# Editing a helical minibinder against a Bacillota FMN reductase-like protein

The starting design is a minibinder of 65 residues, folded into three helices that lie across loops and helices of its target, an NADPH-dependent FMN reductase-like domain-containing protein from Bacillota.

Target sequence: MSILFINSSPNHNGNTAKLARVLLAGHDYQTLDLADYKLYAYGQNFADDQLDDVMTEVAKADTIVIGSPVYWHNLNGLLRNFLDRQYGRVAPEFAGKRLFFLFQGQAPTPEILAAGEYTMSRFAGYYDMDYMGMAYNASQAKKLAKEV

Starting design: SYRWSFKEKLELIRKYVREELTKEQIARAIERYAKAVEKARAKGKEKLAKRLQAILEEIIKVYNE

All structures and effects here come from comparing computed models, and none is measured. Residues numbered above 65 are the target's, and lower numbers are the binder's unless marked otherwise.

The binder's Tyr16, Val17, Leu21, Tyr33 and Ile59 gather around the target's Val90, while Arg32 and Ala36 rest on Pro92. Lys9 and Arg51 form salt bridges with the target's Asp128, and Tyr2 and Trp4 reach Arg122 and Tyr126. Each candidate is made from, and compared with, the best design so far, called the reference.

## Y33H

Tyr33, in helix 2, lies against the target's Val90, Ala91 and Pro92. Histidine is predicted to improve binding, and this candidate becomes the reference. His33 keeps Val90 and Pro92 while the binder shifts, bringing Tyr2 onto Glu117, Ser121 and Tyr131. The smaller ring may let the whole binder settle more favorably.

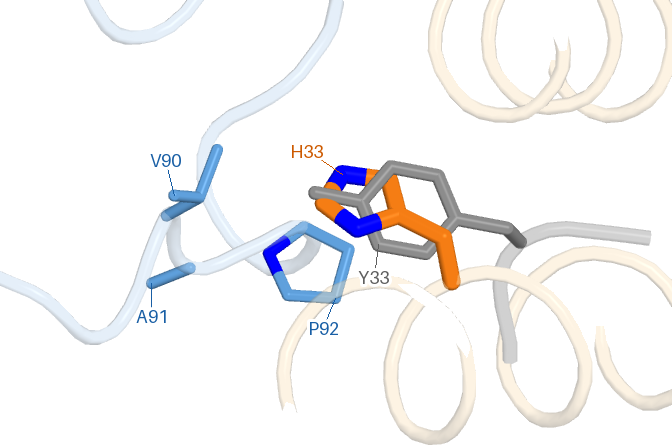
Y33H beside Val90, Ala91 and Pro92, with the old side chain gray, the new one orange and target residues blue. Only one of the repeated predictions is pictured each time, with dashes for its possible hydrogen bonds; the text counts only contacts that most of the models share.

## Y2T

Tyr2, in the N-terminal loop, now rests on the target's Glu117, Ser121 and Tyr131. Threonine is predicted to be neutral and is not kept. It only grazes Tyr131, suggesting that the ring's packing contributes little.

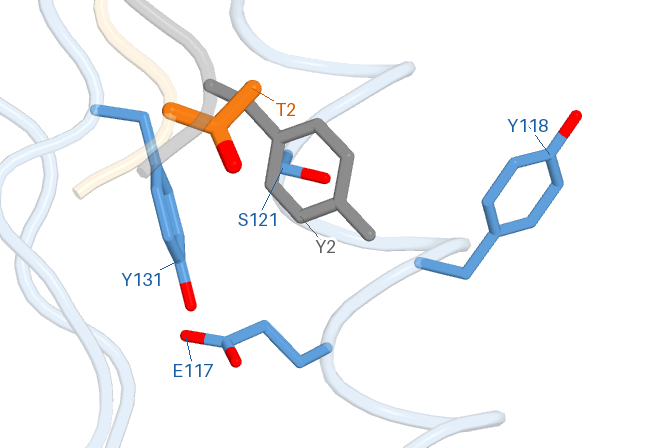
Y2T with the target's Glu117, Tyr118, Ser121 and Tyr131.

## K9N and A36V

Lys9, in helix 1, pairs with the target's Asp128 and Asp130 and hydrogen-bonds to the Met129 backbone. Ala36, in helix 2, touches Pro92. With both edits, predicted affinity falls sharply. Val36 stays on Pro92, but Asn9 trades those polar links for contact with Tyr126. That loss probably matters, though the bulkier valine may share the blame.

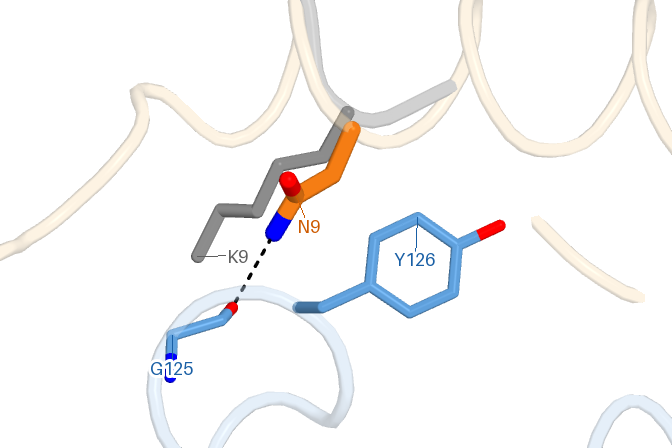
K9N with the target's Gly125 and Tyr126.

## W4F and R51H

The loop residue Trp4 covers the target's Ser121, Arg122 and Gly125, while Arg51, in helix 3, touches Gly96 and pairs with Asp128. The edits are predicted to impair binding. Phe4 moves to Tyr126, and His51 replaces the salt bridge with a hydrogen bond. Either reduced ring coverage or weaker charge pairing could be responsible.

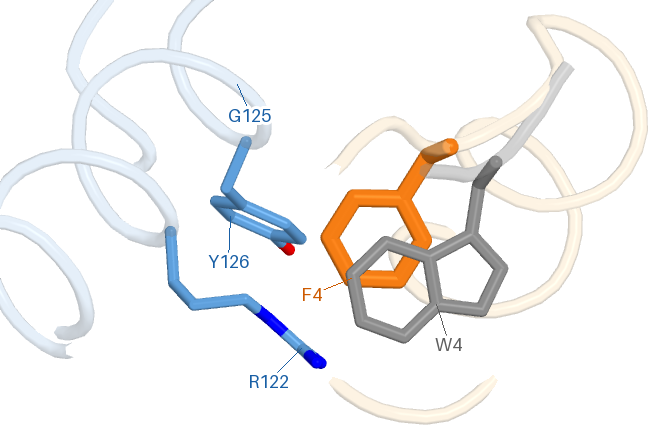
W4F with the target's Arg122, Gly125 and Tyr126.

## L21G

Leu21, in the loop after helix 1, sits against the target's Gly88. Glycine is predicted to destabilize the complex severely, and the binder can no longer be placed reliably. Removing the side chain probably costs hydrophobic packing and loosens the connection between helices.

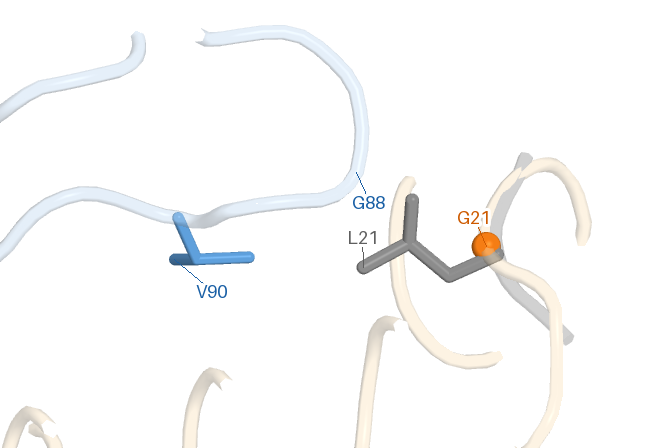
L21G with the target's Gly88 and Val90.

## R51N

This candidate changes only Arg51, the partner of the target's Gly96 and Asp128. The edit is predicted to be strongly deleterious. Asn51 makes no lasting contact, and the binder shifts, pulling Tyr2 off its patch. A short, neutral amide apparently lacks the reach and charge to hold Asp128.

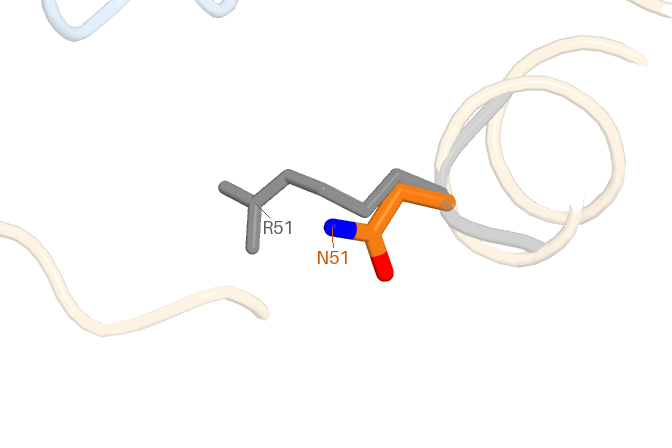
Close-up of the binder's R51N edit.

## L48V

Leu48, in helix 3, touches the target's Ala95. With valine, predicted affinity is essentially unchanged, so the reference stands. Val48 meets both Ala95 and Gly96, and a smaller hydrophobic group seems sufficient here.

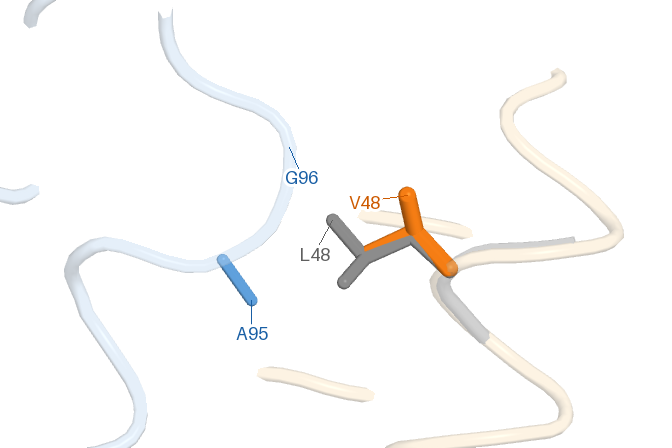
L48V with the target's Ala95 and Gly96.

## H33I and R51N

His33 lies on the target's Val90 and Pro92, and Arg51 pairs with Asp128. Replacing both is predicted to impair binding greatly, and no dependable pose emerges. Since R51N alone is already very costly, the result says little about isoleucine.

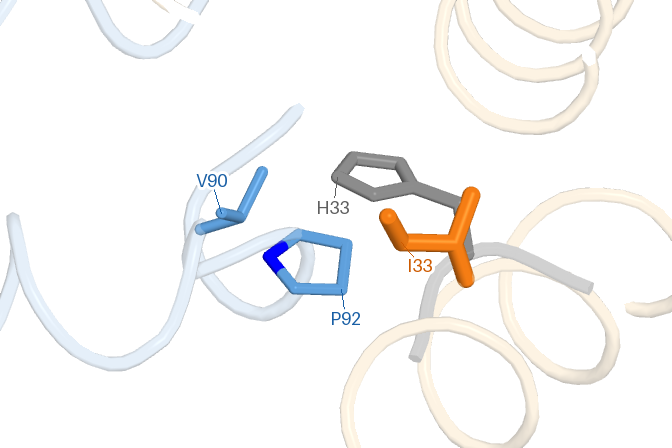
H33I with the target's Val90 and Pro92.

## Y2R

Arginine replaces the Tyr2 ring that meets the target's Glu117, Ser121 and Tyr131. The predicted effect is neutral. Arg2 merely brushes Tyr131 and forms no salt bridge with Glu117, so its charge appears to go unused.

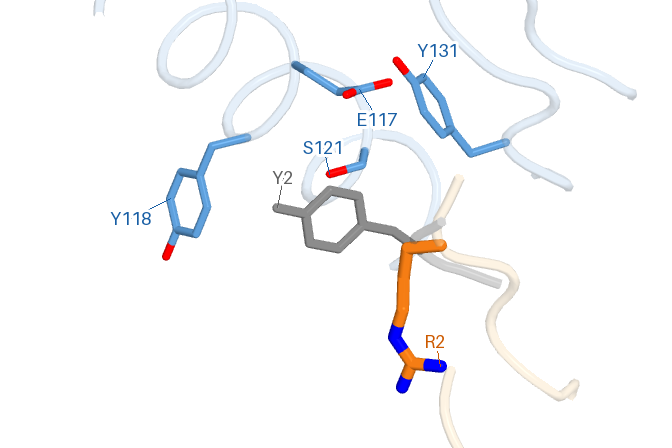
Y2R with the target's Glu117, Tyr118, Ser121 and Tyr131.

## Y2D and F6E

Tyr2 adjoins the target's Glu117, and Phe6, in helix 1, leans on Asp128. Making both acidic is predicted to destabilize the complex. Asp2 skims Ser121, Arg122 and Tyr131, while Glu6 finds no consistent partner. Lost packing or repulsion from the target's carboxylates could explain this, but neither edit is tested alone.

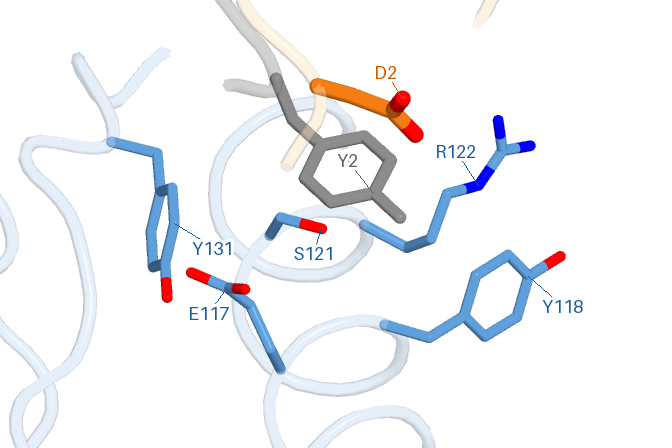
Y2D with the target's Glu117, Tyr118, Ser121, Arg122 and Tyr131.

## V17I

Val17, in helix 1, has only glancing contact with the target's Val90 in the reference. Isoleucine leaves predicted binding about the same. Ile17 makes no persistent contact, so the extra carbon seems to add no useful packing.

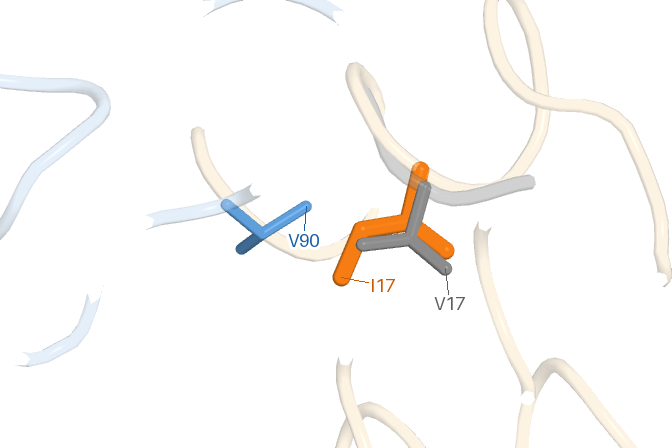
V17I with the target's Val90.

## Y2Q

Glutamine takes the place of Tyr2 at the target's Glu117, Ser121 and Tyr131. Predicted affinity holds level, and tyrosine stays. Gln2 touches Ser121 and Tyr131 only lightly, further evidence that this position is tolerant.

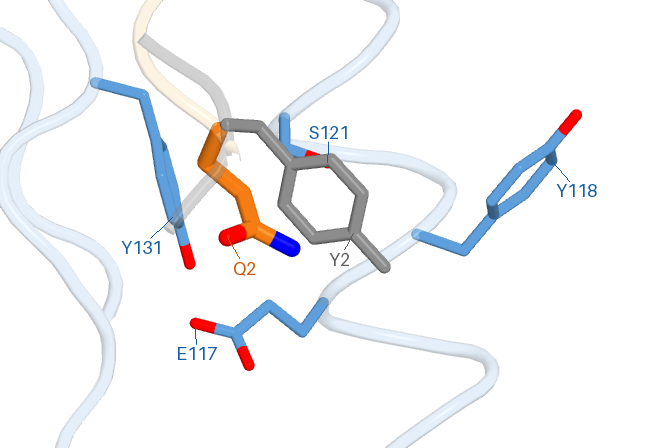
Y2Q with the target's Glu117, Tyr118, Ser121 and Tyr131.

## L12E and H33Y

Leu12, in helix 1, lies over the target's Gly125 and Tyr126, and His33 over Val90 and Pro92. Together the edits are predicted to be deleterious. Yet Glu12 gains a salt bridge with Arg122, and Tyr33 hydrogen-bonds to the Val90 backbone. Undoing Y33H plausibly contributes, and placing a charge where leucine packed may cost more in lost hydration than the bridge repays.

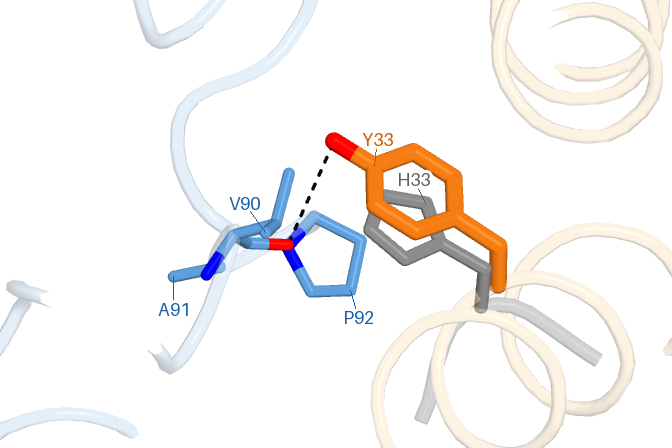
H33Y with the target's Val90, Ala91 and Pro92.

## Y2K and A29Y

Tyr2 contacts the target's Glu117, Ser121 and Tyr131, while Ala29, in helix 2, abuts Val90. Predicted affinity falls steeply. Lys2 scarcely reaches Arg122, Tyr29 hydrogen-bonds to the Arg89 backbone, and the binder shifts, parting Glu20 from Tyr87 and Gln25 from the target's Tyr42. Because position 2 tolerates arginine, crowding by Tyr29 is the likelier cause, although it is not isolated.

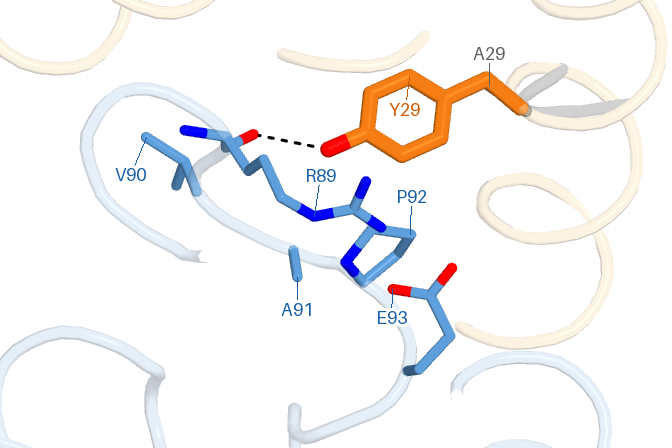
A29Y with the target's Arg89, Val90, Ala91, Pro92 and Glu93.

## L48I

Leu48, which rests on the target's Ala95, becomes its isomer isoleucine. The edit is predicted to be neutral. Ile48 has no regular contact with the target, which suggests that packing on Ala95 from here is dispensable.

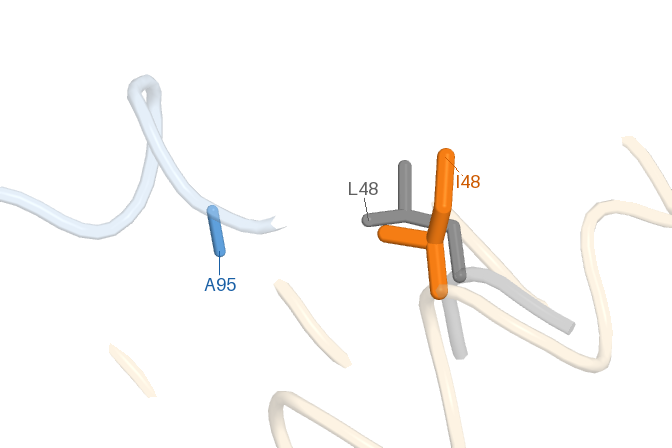
L48I with the target's Ala95.

## K9N

Lys9, linked to the target's Asp128, Asp130 and Met129 backbone, is now edited alone. Asparagine is predicted to impair binding, though less than it does alongside A36V. Asn9 still touches Gly125 and hydrogen-bonds to Asp128, but loses the salt bridges and the Met129 bond. It may be too short to engage this loop fully.

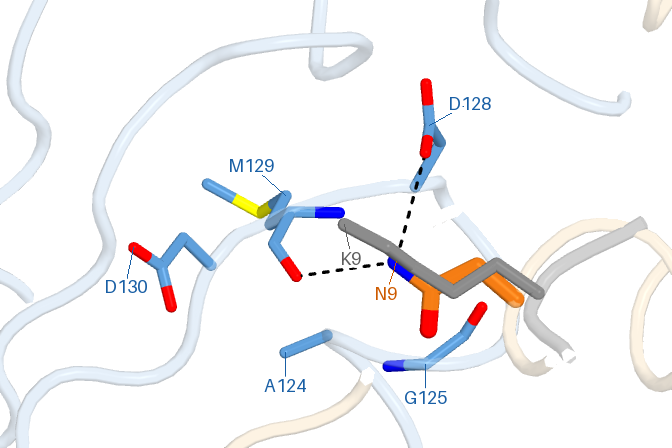
K9N with the target's Ala124, Gly125, Asp128, Met129 and Asp130.

## E20D

Glu20, at the end of helix 1, lies against the target's Tyr87 and forms both backbone and side-chain hydrogen bonds with it. Aspartate is predicted to be beneficial and joins His33 in the reference. Asp20 keeps the packing and the backbone bond, while Tyr16 gains a hydrogen bond to the Gln86 backbone. The shorter side chain may let helix 1 seat better, despite giving up a bond of its own.

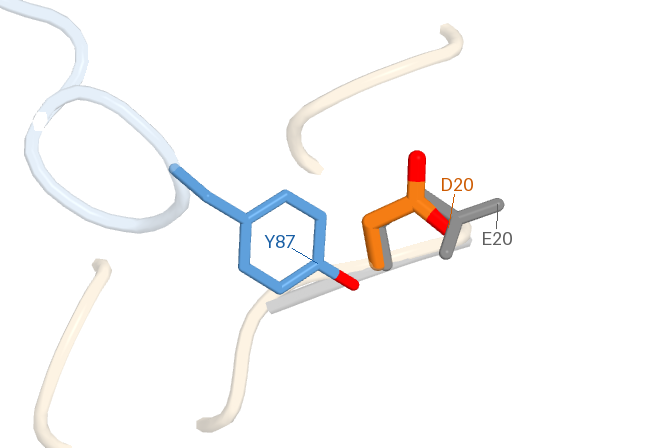
E20D with the target's Tyr87.

## W4M and Y16H

Trp4 covers the target's Arg122 and Gly125. Tyr16, in helix 1, nestles among Tyr87, Val90, Tyr126 and Tyr127, hydrogen-bonding to Tyr127 and the backbones of Gln86 and Gly88. The pair of edits is predicted to destabilize the complex. The binder shifts, Met4 loses hold of the target, and His16 retains only Tyr87. Histidine probably cannot span the site as tyrosine does, although losing tryptophan may also count.

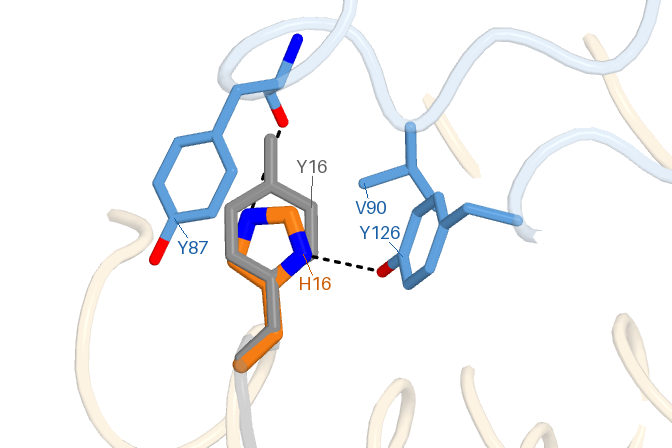
Y16H with the target's Tyr87, Val90 and Tyr126.

## Y2L and K9H

Tyr2 rests on the target's Glu117, Ser121 and Tyr131, and Lys9 engages Asp128, Asp130 and the Met129 backbone. Predicted affinity rises, and both edits are kept. Leu2 preserves the tyrosine's contacts. His9 gives up the salt bridges but hydrogen-bonds to the backbones of Gly125 and Met129, while the binder's Arg3 pairs with Asp130. Set beside K9N, this suggests that backbone bonding matters more than charge at position 9, but the gain cannot be assigned to either edit alone.

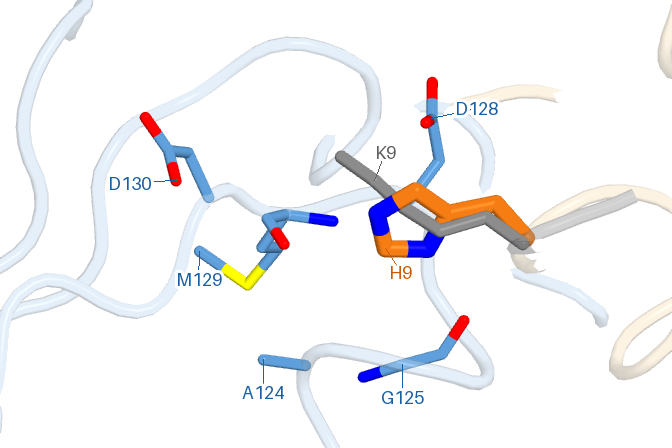
K9H with the target's Ala124, Gly125, Asp128, Met129 and Asp130.

## The design with Y2L, K9H, E20D and Y33H

This last candidate is the best overall. It is predicted to bind far better than the starting design, and its interface is modelled with confidence.

Final design: SLRWSFKEHLELIRKYVREDLTKEQIARAIERHAKAVEKARAKGKEKLAKRLQAILEEIIKVYNE

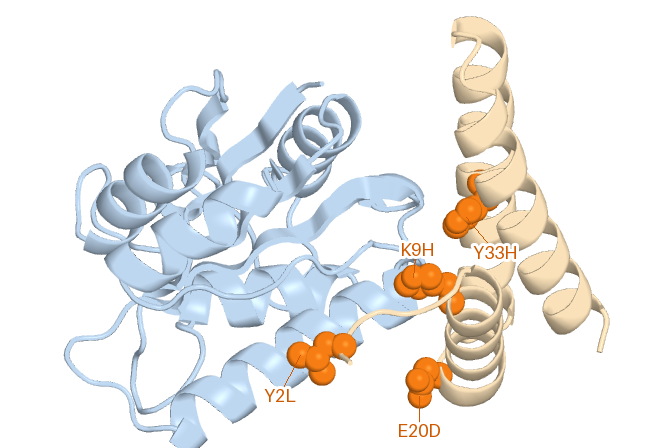
The final complex, with the target pale blue, the binder pale orange and the side chains changed by Y2L, K9H, E20D and Y33H as orange spheres.

## What this target wants from a binder

The predictions favor a close fit around the target's stretch from Gln86 to Pro92. On the binder, that means tyrosine at position 16 for both packing and hydrogen bonds, a short aspartate at 20, a hydrophobic leucine at 21, probably a small residue at 29, and histidine in preference to tyrosine at 33.

Around the target's Gly125 to Asp130, they favor a long, positive arginine at binder position 51 to pair with Asp128, and a side chain at 9 that can hydrogen-bond to the Met129 backbone. Large nonpolar residues at 4, 6 and 12 seem worth retaining, although that evidence comes only from paired edits. Positions 2, 17 and 48 allow some latitude.

The models argue most directly against glycine at 21 and asparagine at 9 or 51, and more tentatively against bulk at 29 and acids at 6 or 12. A new hydrogen bond or salt bridge does not by itself raise predicted affinity, so each edit is best judged by how the whole binder sits afterward.